How does a small protein grip a surface where greasy side chains sit among charges and exposed backbone? That was the problem posed by a patch of strands and loops on elongation factor P from an unclassified Candidatus Omnitrophota bacterium.

The target sequence: MIPVNQIKIGMVIKMDSRLYAVLGFSHTKPGKGGAFLRLKLKDVVSGQVVEKTISTDDKVENVYMEERTLVYLYNDGQFLHFMDEQNYEEIEILREDLEDIFFYLKENSTVTASFHEGKIITVTPPNSVILEVVETEPGFKGDTVKAGTKPAKLETGLVVQVPLFIKVGDKVKIDTRTGGYLERV

The starting design, a helical minibinder of 67 residues: RREQMRRRRQFARYMSRRVEANPEDAASPLGDDILFFAARTIQAADDDPEADLAYDQLLVLADRYLQ

Structure prediction before any mutation:
């Protein structure tokens, strides 16, 4: 537990049984009794941004989060196997815990993993990835068709909507946060 | 809102014309992507959330192209 005046941007705190990253804060109610602090917080697990107000007389639980960059090595069917980039420790993570990001990853992809008390809390892929198209239908170009899209299956099994000019063998950059096509590489 | 979308469509049309004026650019991978996102920006309905994503990506690509 720490005093509210020690809260800093980038700190992780525990409130209401949830972990929050502090995005910002401001003091409110000058000229009245006790002062208050308005916090802009990001739920570490869900990514939801919320605002919470607390008294400057309160204390908050400061949480230490360790971040590691991991390199994806291989999948054995049940686990994905990674190597910590700095200390070379091998780390395995259940595939079912990575369902949301699994299809963005290929051999040697990196992820950022956050740990709390030795347990993995989040695993985050890069903001974008480059993957090769292995299956898609032919398409035509035209003024009214220029905005059209078609499904494409990528080398990892990911299916994304791509412009009609994309063909098998093209490498495409995908936004891992939206699942959307960004550009042909 | 409506005025914002009008300005976005004007910029998208400008970028389309500029890329198409140079055949080498129009045939390039960057040119293809600019024309694609410009078309999506122009054709999007005013209240379409996909319009914001298309315009944001158009800005990224246009900045790269104009350098």

All structures and outcomes here were computed rather than measured, and real binding may differ. A script chose swaps in the binder, and each design was compared with the best so far, the template.

## Design 1: L61I

Leu61, in the binder's fourth helix, grazed the target's Leu182 and Glu183. The swap was predicted to destabilize the complex greatly. No reliable pose emerged; perhaps isoleucine, branching beside the backbone, suited the helix less well.

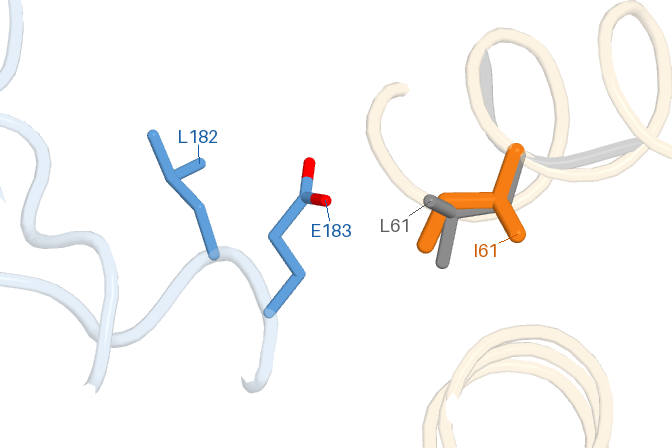
L61I beside target Leu182 and Glu183, with the old side chain gray, the new one orange and target residues blue. The close-ups each come from a single predicted structure, whose polar contacts are dashed; the discussion ignores those that don't recur across predictions.

## Design 2: F36M

Phe36, in the binder's third helix, rested against the target's Ala147, Thr149 and Pro163. With methionine, modelled association was strongly disfavored. The binder could not be placed with confidence, suggesting that this patch needed a broad, rigid ring.

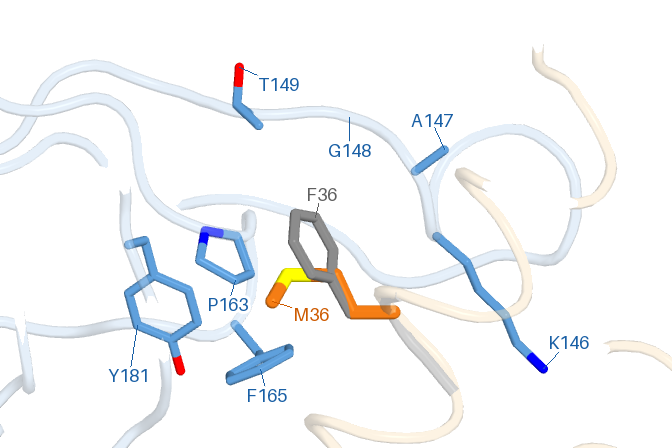
F36M among target residues including Ala147, Thr149 and Pro163.

## Design 3: S28D

Ser28, in a binder loop, only brushed the target's Arg184. Aspartate sharply reduced predicted binding. An acid near arginine might have seemed attractive, but no dependable pose remained, and so slight a contact did not explain the loss.

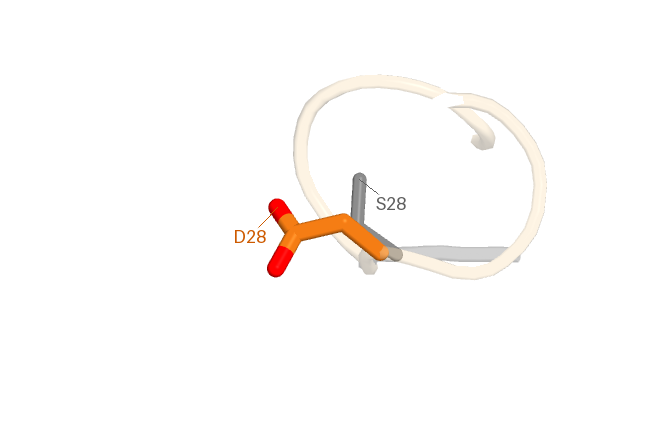
S28D, with no target residue close enough to draw.

## Design 4: D33E

Asp33, in the binder's third helix, hydrogen-bonded to the target's Tyr181 and Arg184 backbone while lying against Tyr181 and Glu183. The predicted call was much weaker binding. The pose became uncertain, probably because an extra methylene pushed the carboxylate out of hydrogen-bonding register.

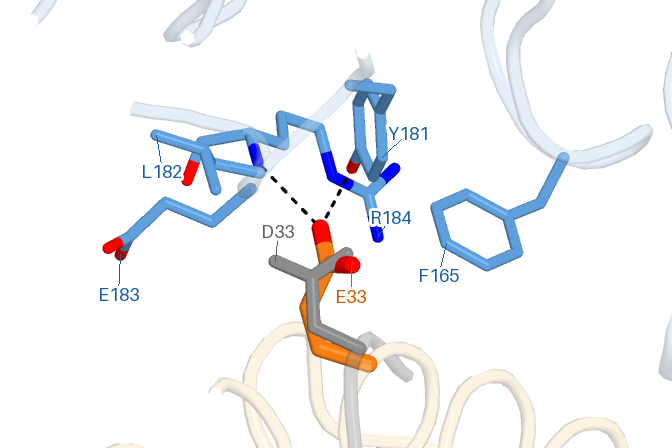
D33E with target Tyr181, Glu183 and Arg184.

## Design 5: D32Y+F36M+A39E+R40F

Along the binder's third helix, Asp32 touched target Phe165 and paired with target Arg184, Phe36 covered its patch, Ala39 met target Lys146 and Ala147, and Arg40 hydrogen-bonded to that alanine's backbone. By the model's reckoning, this was a far weaker binder. It had no trustworthy pose. F36M alone had been similarly damaging, so the other swaps could not be judged.

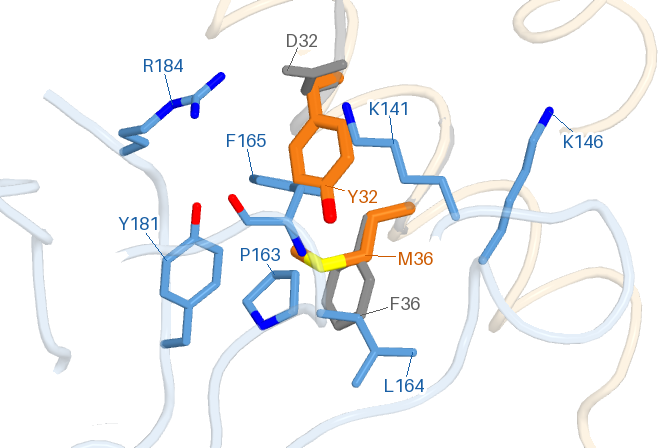
F36M and D32Y with target Pro163, Phe165 and Arg184.

## Design 6: P29K+R40L+Q43F+Q57M

The binder's Pro29 and Gln43, in helix three, skimmed target Arg184 and Ala147, respectively. Its Arg40 and fourth-helix Gln57 hydrogen-bonded to the target backbone at Ala147 and Leu182. Together, the swaps severely destabilized the modelled complex. No clear placement survived, plausibly because leucine and methionine side chains could not supply those bonds.

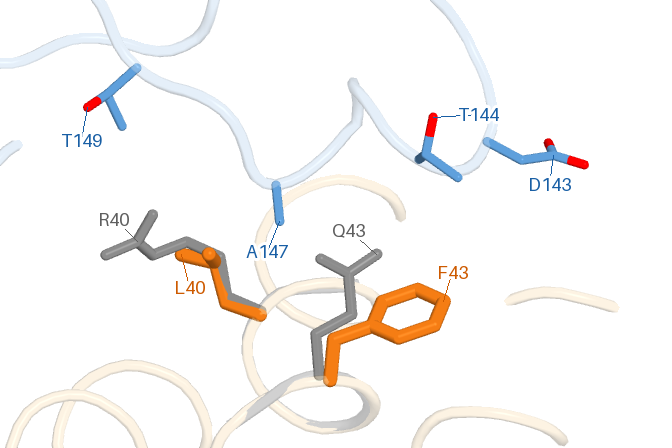
R40L and Q43F near target Ala147 and Thr149.

## Design 7: S28R+Q43W+Q57S+L61F

The binder's Ser28, Gln43 and Leu61 made only glancing contacts, while its Gln57 held the backbone of target Leu182. Predicted association was heavily disfavored relative to the template. The pose was unresolved; serine may have been too short, or the three larger residues may have crowded the rim.

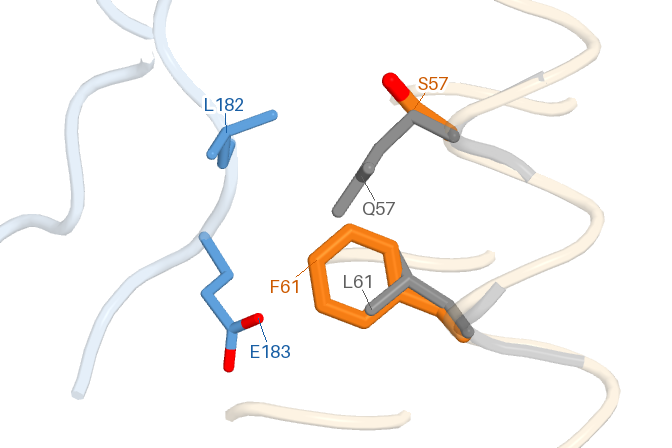
Q57S and L61F beside target Leu182 and Glu183.

## Design 8: R17E+D32E+Q43E

The binder's first-helix Arg17 had no lasting target contact, its Asp32 met target Phe165 and Arg184, and its Gln43 brushed target Ala147. The combination improved predicted binding and became the template.

Glu32 kept both the packing and the salt bridge, Glu43 stayed marginal, and Glu17 remained unengaged, so the contacts offered no explanation. Added negative charge may have complemented the target's Lys146 and Arg184, but no swap was isolated.

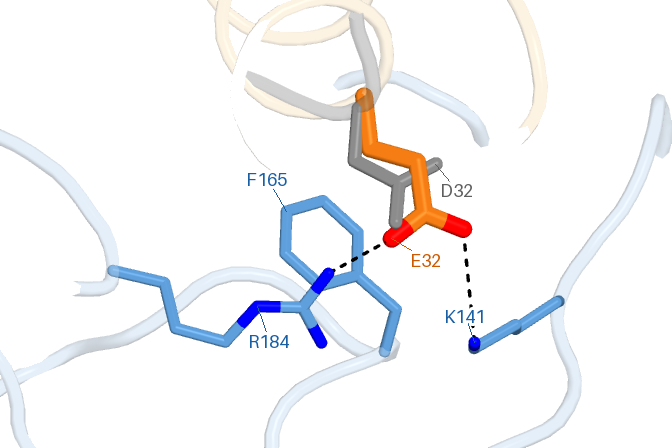
D32E with target Lys141, Phe165 and Arg184.

## Design 9: E50Q

Glu50, in the binder's fourth helix, had no regular partner on the target. The prediction here was reduced binding, and the template stood. Glutamine found no partner either; losing a negative charge may have mattered indirectly.

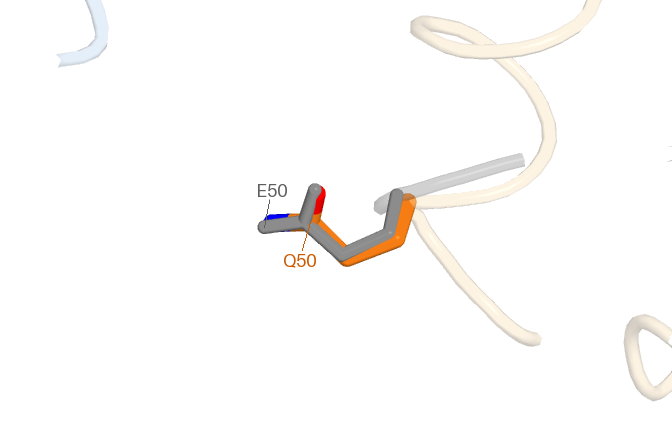
E50Q, with no target residue near enough to show.

## Design 10: Q10E

Gln10 sat in the binder's first helix, outside the interface. The model judged the variant a stronger binder, and it became the template. Glu10 gained no target contact, but might have eased repulsion within that arginine-rich helix.

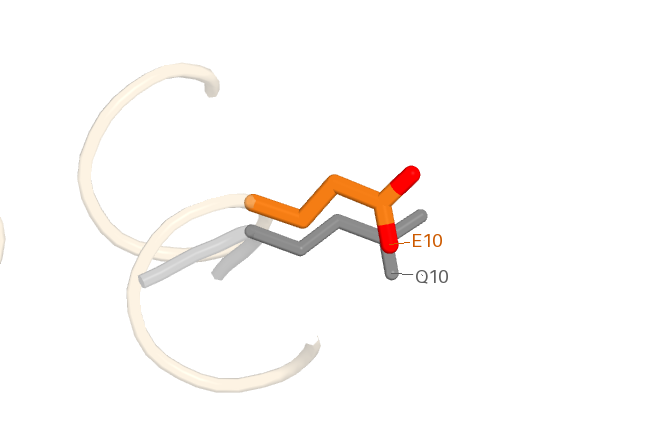
Q10E, with no target residue within drawing range.

## Design 11: F37M

Phe37, in the binder's third helix, lay against the target's Tyr181 and Leu182. The computed outcome was a greatly destabilized complex. No convincing pose was found; as at position 36, a flexible chain apparently could not replace a flat ring.

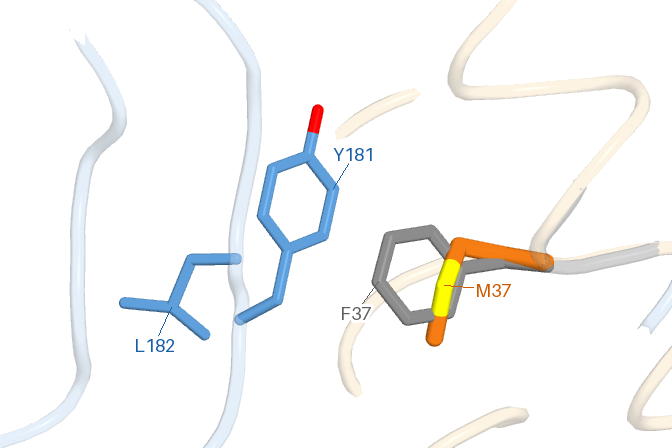
F37M beside target Tyr181 and Leu182.

## Design 12: R8Y+A45G+E50Q+L53F

The binder's first-helix Arg8, loop residue Ala45 and fourth-helix Glu50 made no persistent target contacts, while its Leu53, also in helix four, touched target Thr178. Modelled association was favored over the template, and all four swaps were carried forward.

Only Phe53 engaged the target, now settling against its Asp175, Gly180 and Leu182. That broader packing was a plausible source of the gain, though never tested alone. Notice that E50Q came along despite having been unfavorable by itself.

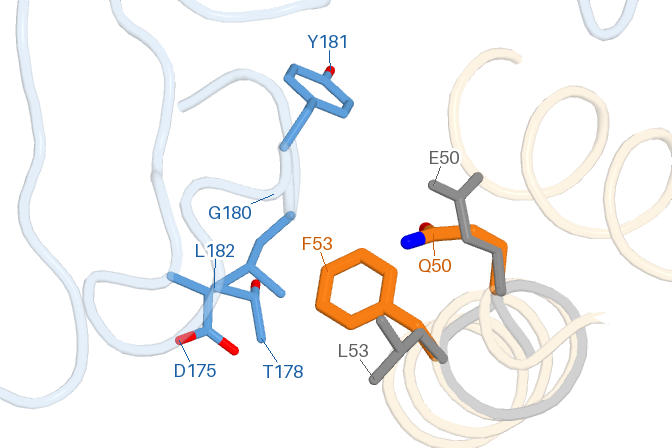
L53F and E50Q with target Asp175, Thr178, Gly180 and Leu182.

## Design 13: E20D+E32D+Q57E

The binder's first-helix Glu20 and its Glu32 formed salt bridges with target Lys146 and Arg184, respectively, and its Gln57 bonded to the target backbone. These swaps cut predicted binding drastically, leaving no reliable pose. Since aspartate had served at position 32 before, suspicion fell on the shorter reach of Asp20 and on Glu57, which lacked glutamine's hydrogen-bond donor.

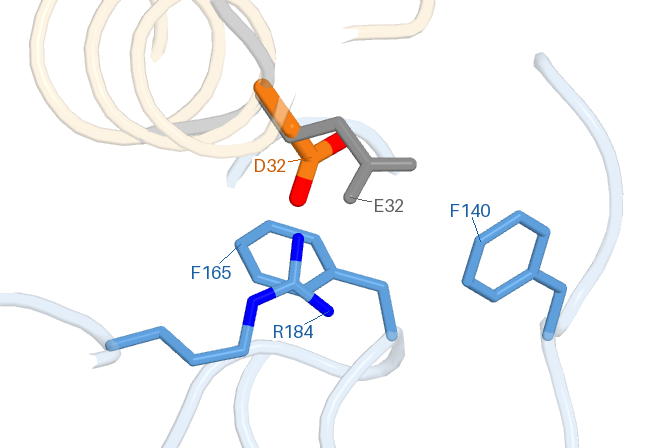
E32D with target Phe140, Phe165 and Arg184.

## Design 14: F37K+R40Y+L61I

The binder's Phe37 covered target Tyr181 and Leu182, its Arg40 held the backbone of target Ala147, and its Leu61 now leaned on target Glu183. The predicted verdict was far weaker binding. The binder's placement was uncertain. L61I alone had been costly, as had removing the ring at 37, so either might have sufficed.

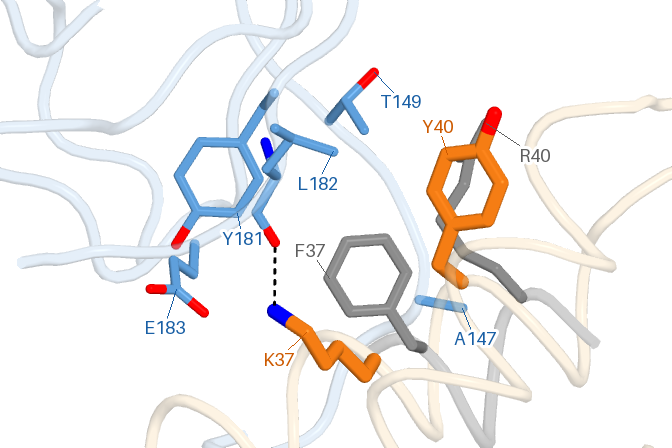
F37K and R40Y with target Ala147, Tyr181 and Leu182.

## Design 15: P29A+T41V+F53L+V60I

The binder's Pro29 grazed target Arg184, and its Phe53 covered target Asp175, Gly180 and Leu182. Its Thr41 and Val60, in helices three and four, had no steady target partners. The model rated this a much weaker binder than the template.

The pose shifted. Ala29 still grazed the target, but Val41, Leu53 and Ile60 made no lasting contact, and Arg40 lost its backbone hydrogen bond. Losing the ring probably contributed, although the other swaps could have disturbed packing between the helices.

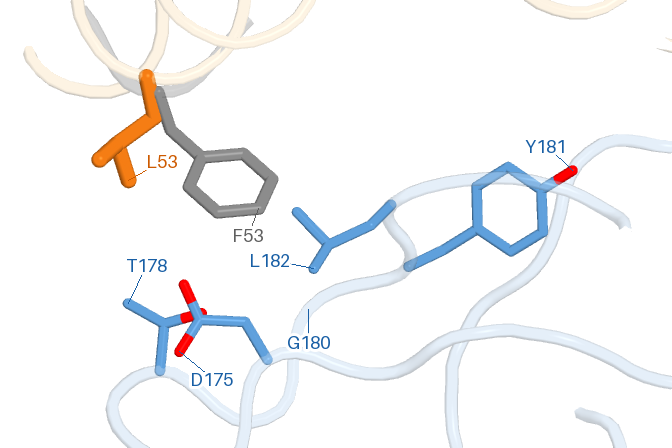
F53L with target Asp175, Gly180 and Leu182.

## Design 16: R40I+E43D+Q57I+L61P

The binder's Arg40 and Gln57 bonded to the target backbone, its Glu43 skimmed target Ala147, and its Leu61 rested on target Glu183. The swaps were predicted to destabilize the complex severely. No credible pose remained, likely because the isoleucines removed both hydrogen bonds and proline disrupted helix four.

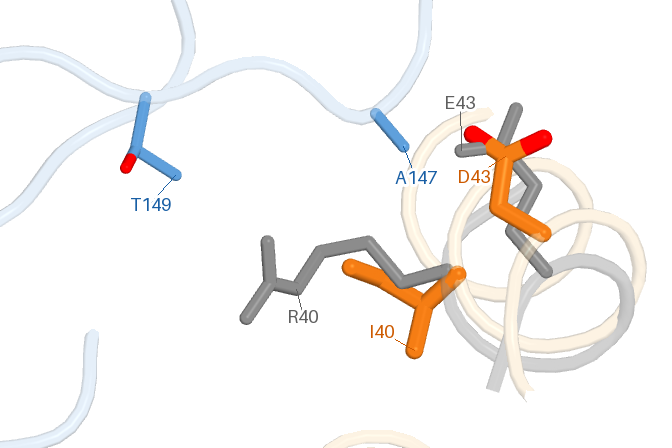
R40I and E43D near target Ala147 and Thr149.

## What the predictions favored

The best overall was design 12, predicted to bind far better than the start, with a confidently modelled interface. It carried R8Y+Q10E+R17E+D32E+Q43E+A45G+E50Q+L53F.

Its sequence: RREQMRRYREFARYMSERVEANPEDAASPLGEDILFFAARTIEAGDDDPQADFAYDQLLVLADRYLQ

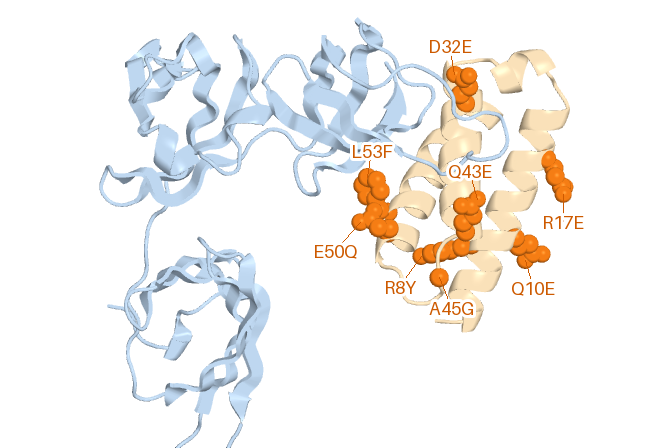
The final complex, with the target pale blue, the binder pale orange and side chains that differ from the start as orange spheres.

So what did this target want? The predictions favored aromatic rings at binder positions 36 and 37, against the target's Ala147, Thr149 and Pro163 and its Tyr181 and Leu182, and probably another at 53. Small Ala39 and Leu61 completed the binder's packing.

Around those, they favored a short aspartate at 33, with Arg40 and Gln57 reaching the target backbone, although those last two were only changed in combinations. Binder acids at 20 and 32 met target Lys146 and Arg184, and the binder's untested Arg64 paired with target Glu183. Extra negative charge outside the interface tended to help, though aspartate at rim position 28 did not.

The changes to avoid, by these predictions, were trading the central rings for flexible chains, lengthening Asp33, putting isoleucine at 61 and, probably, removing the donors that reached the target's backbone.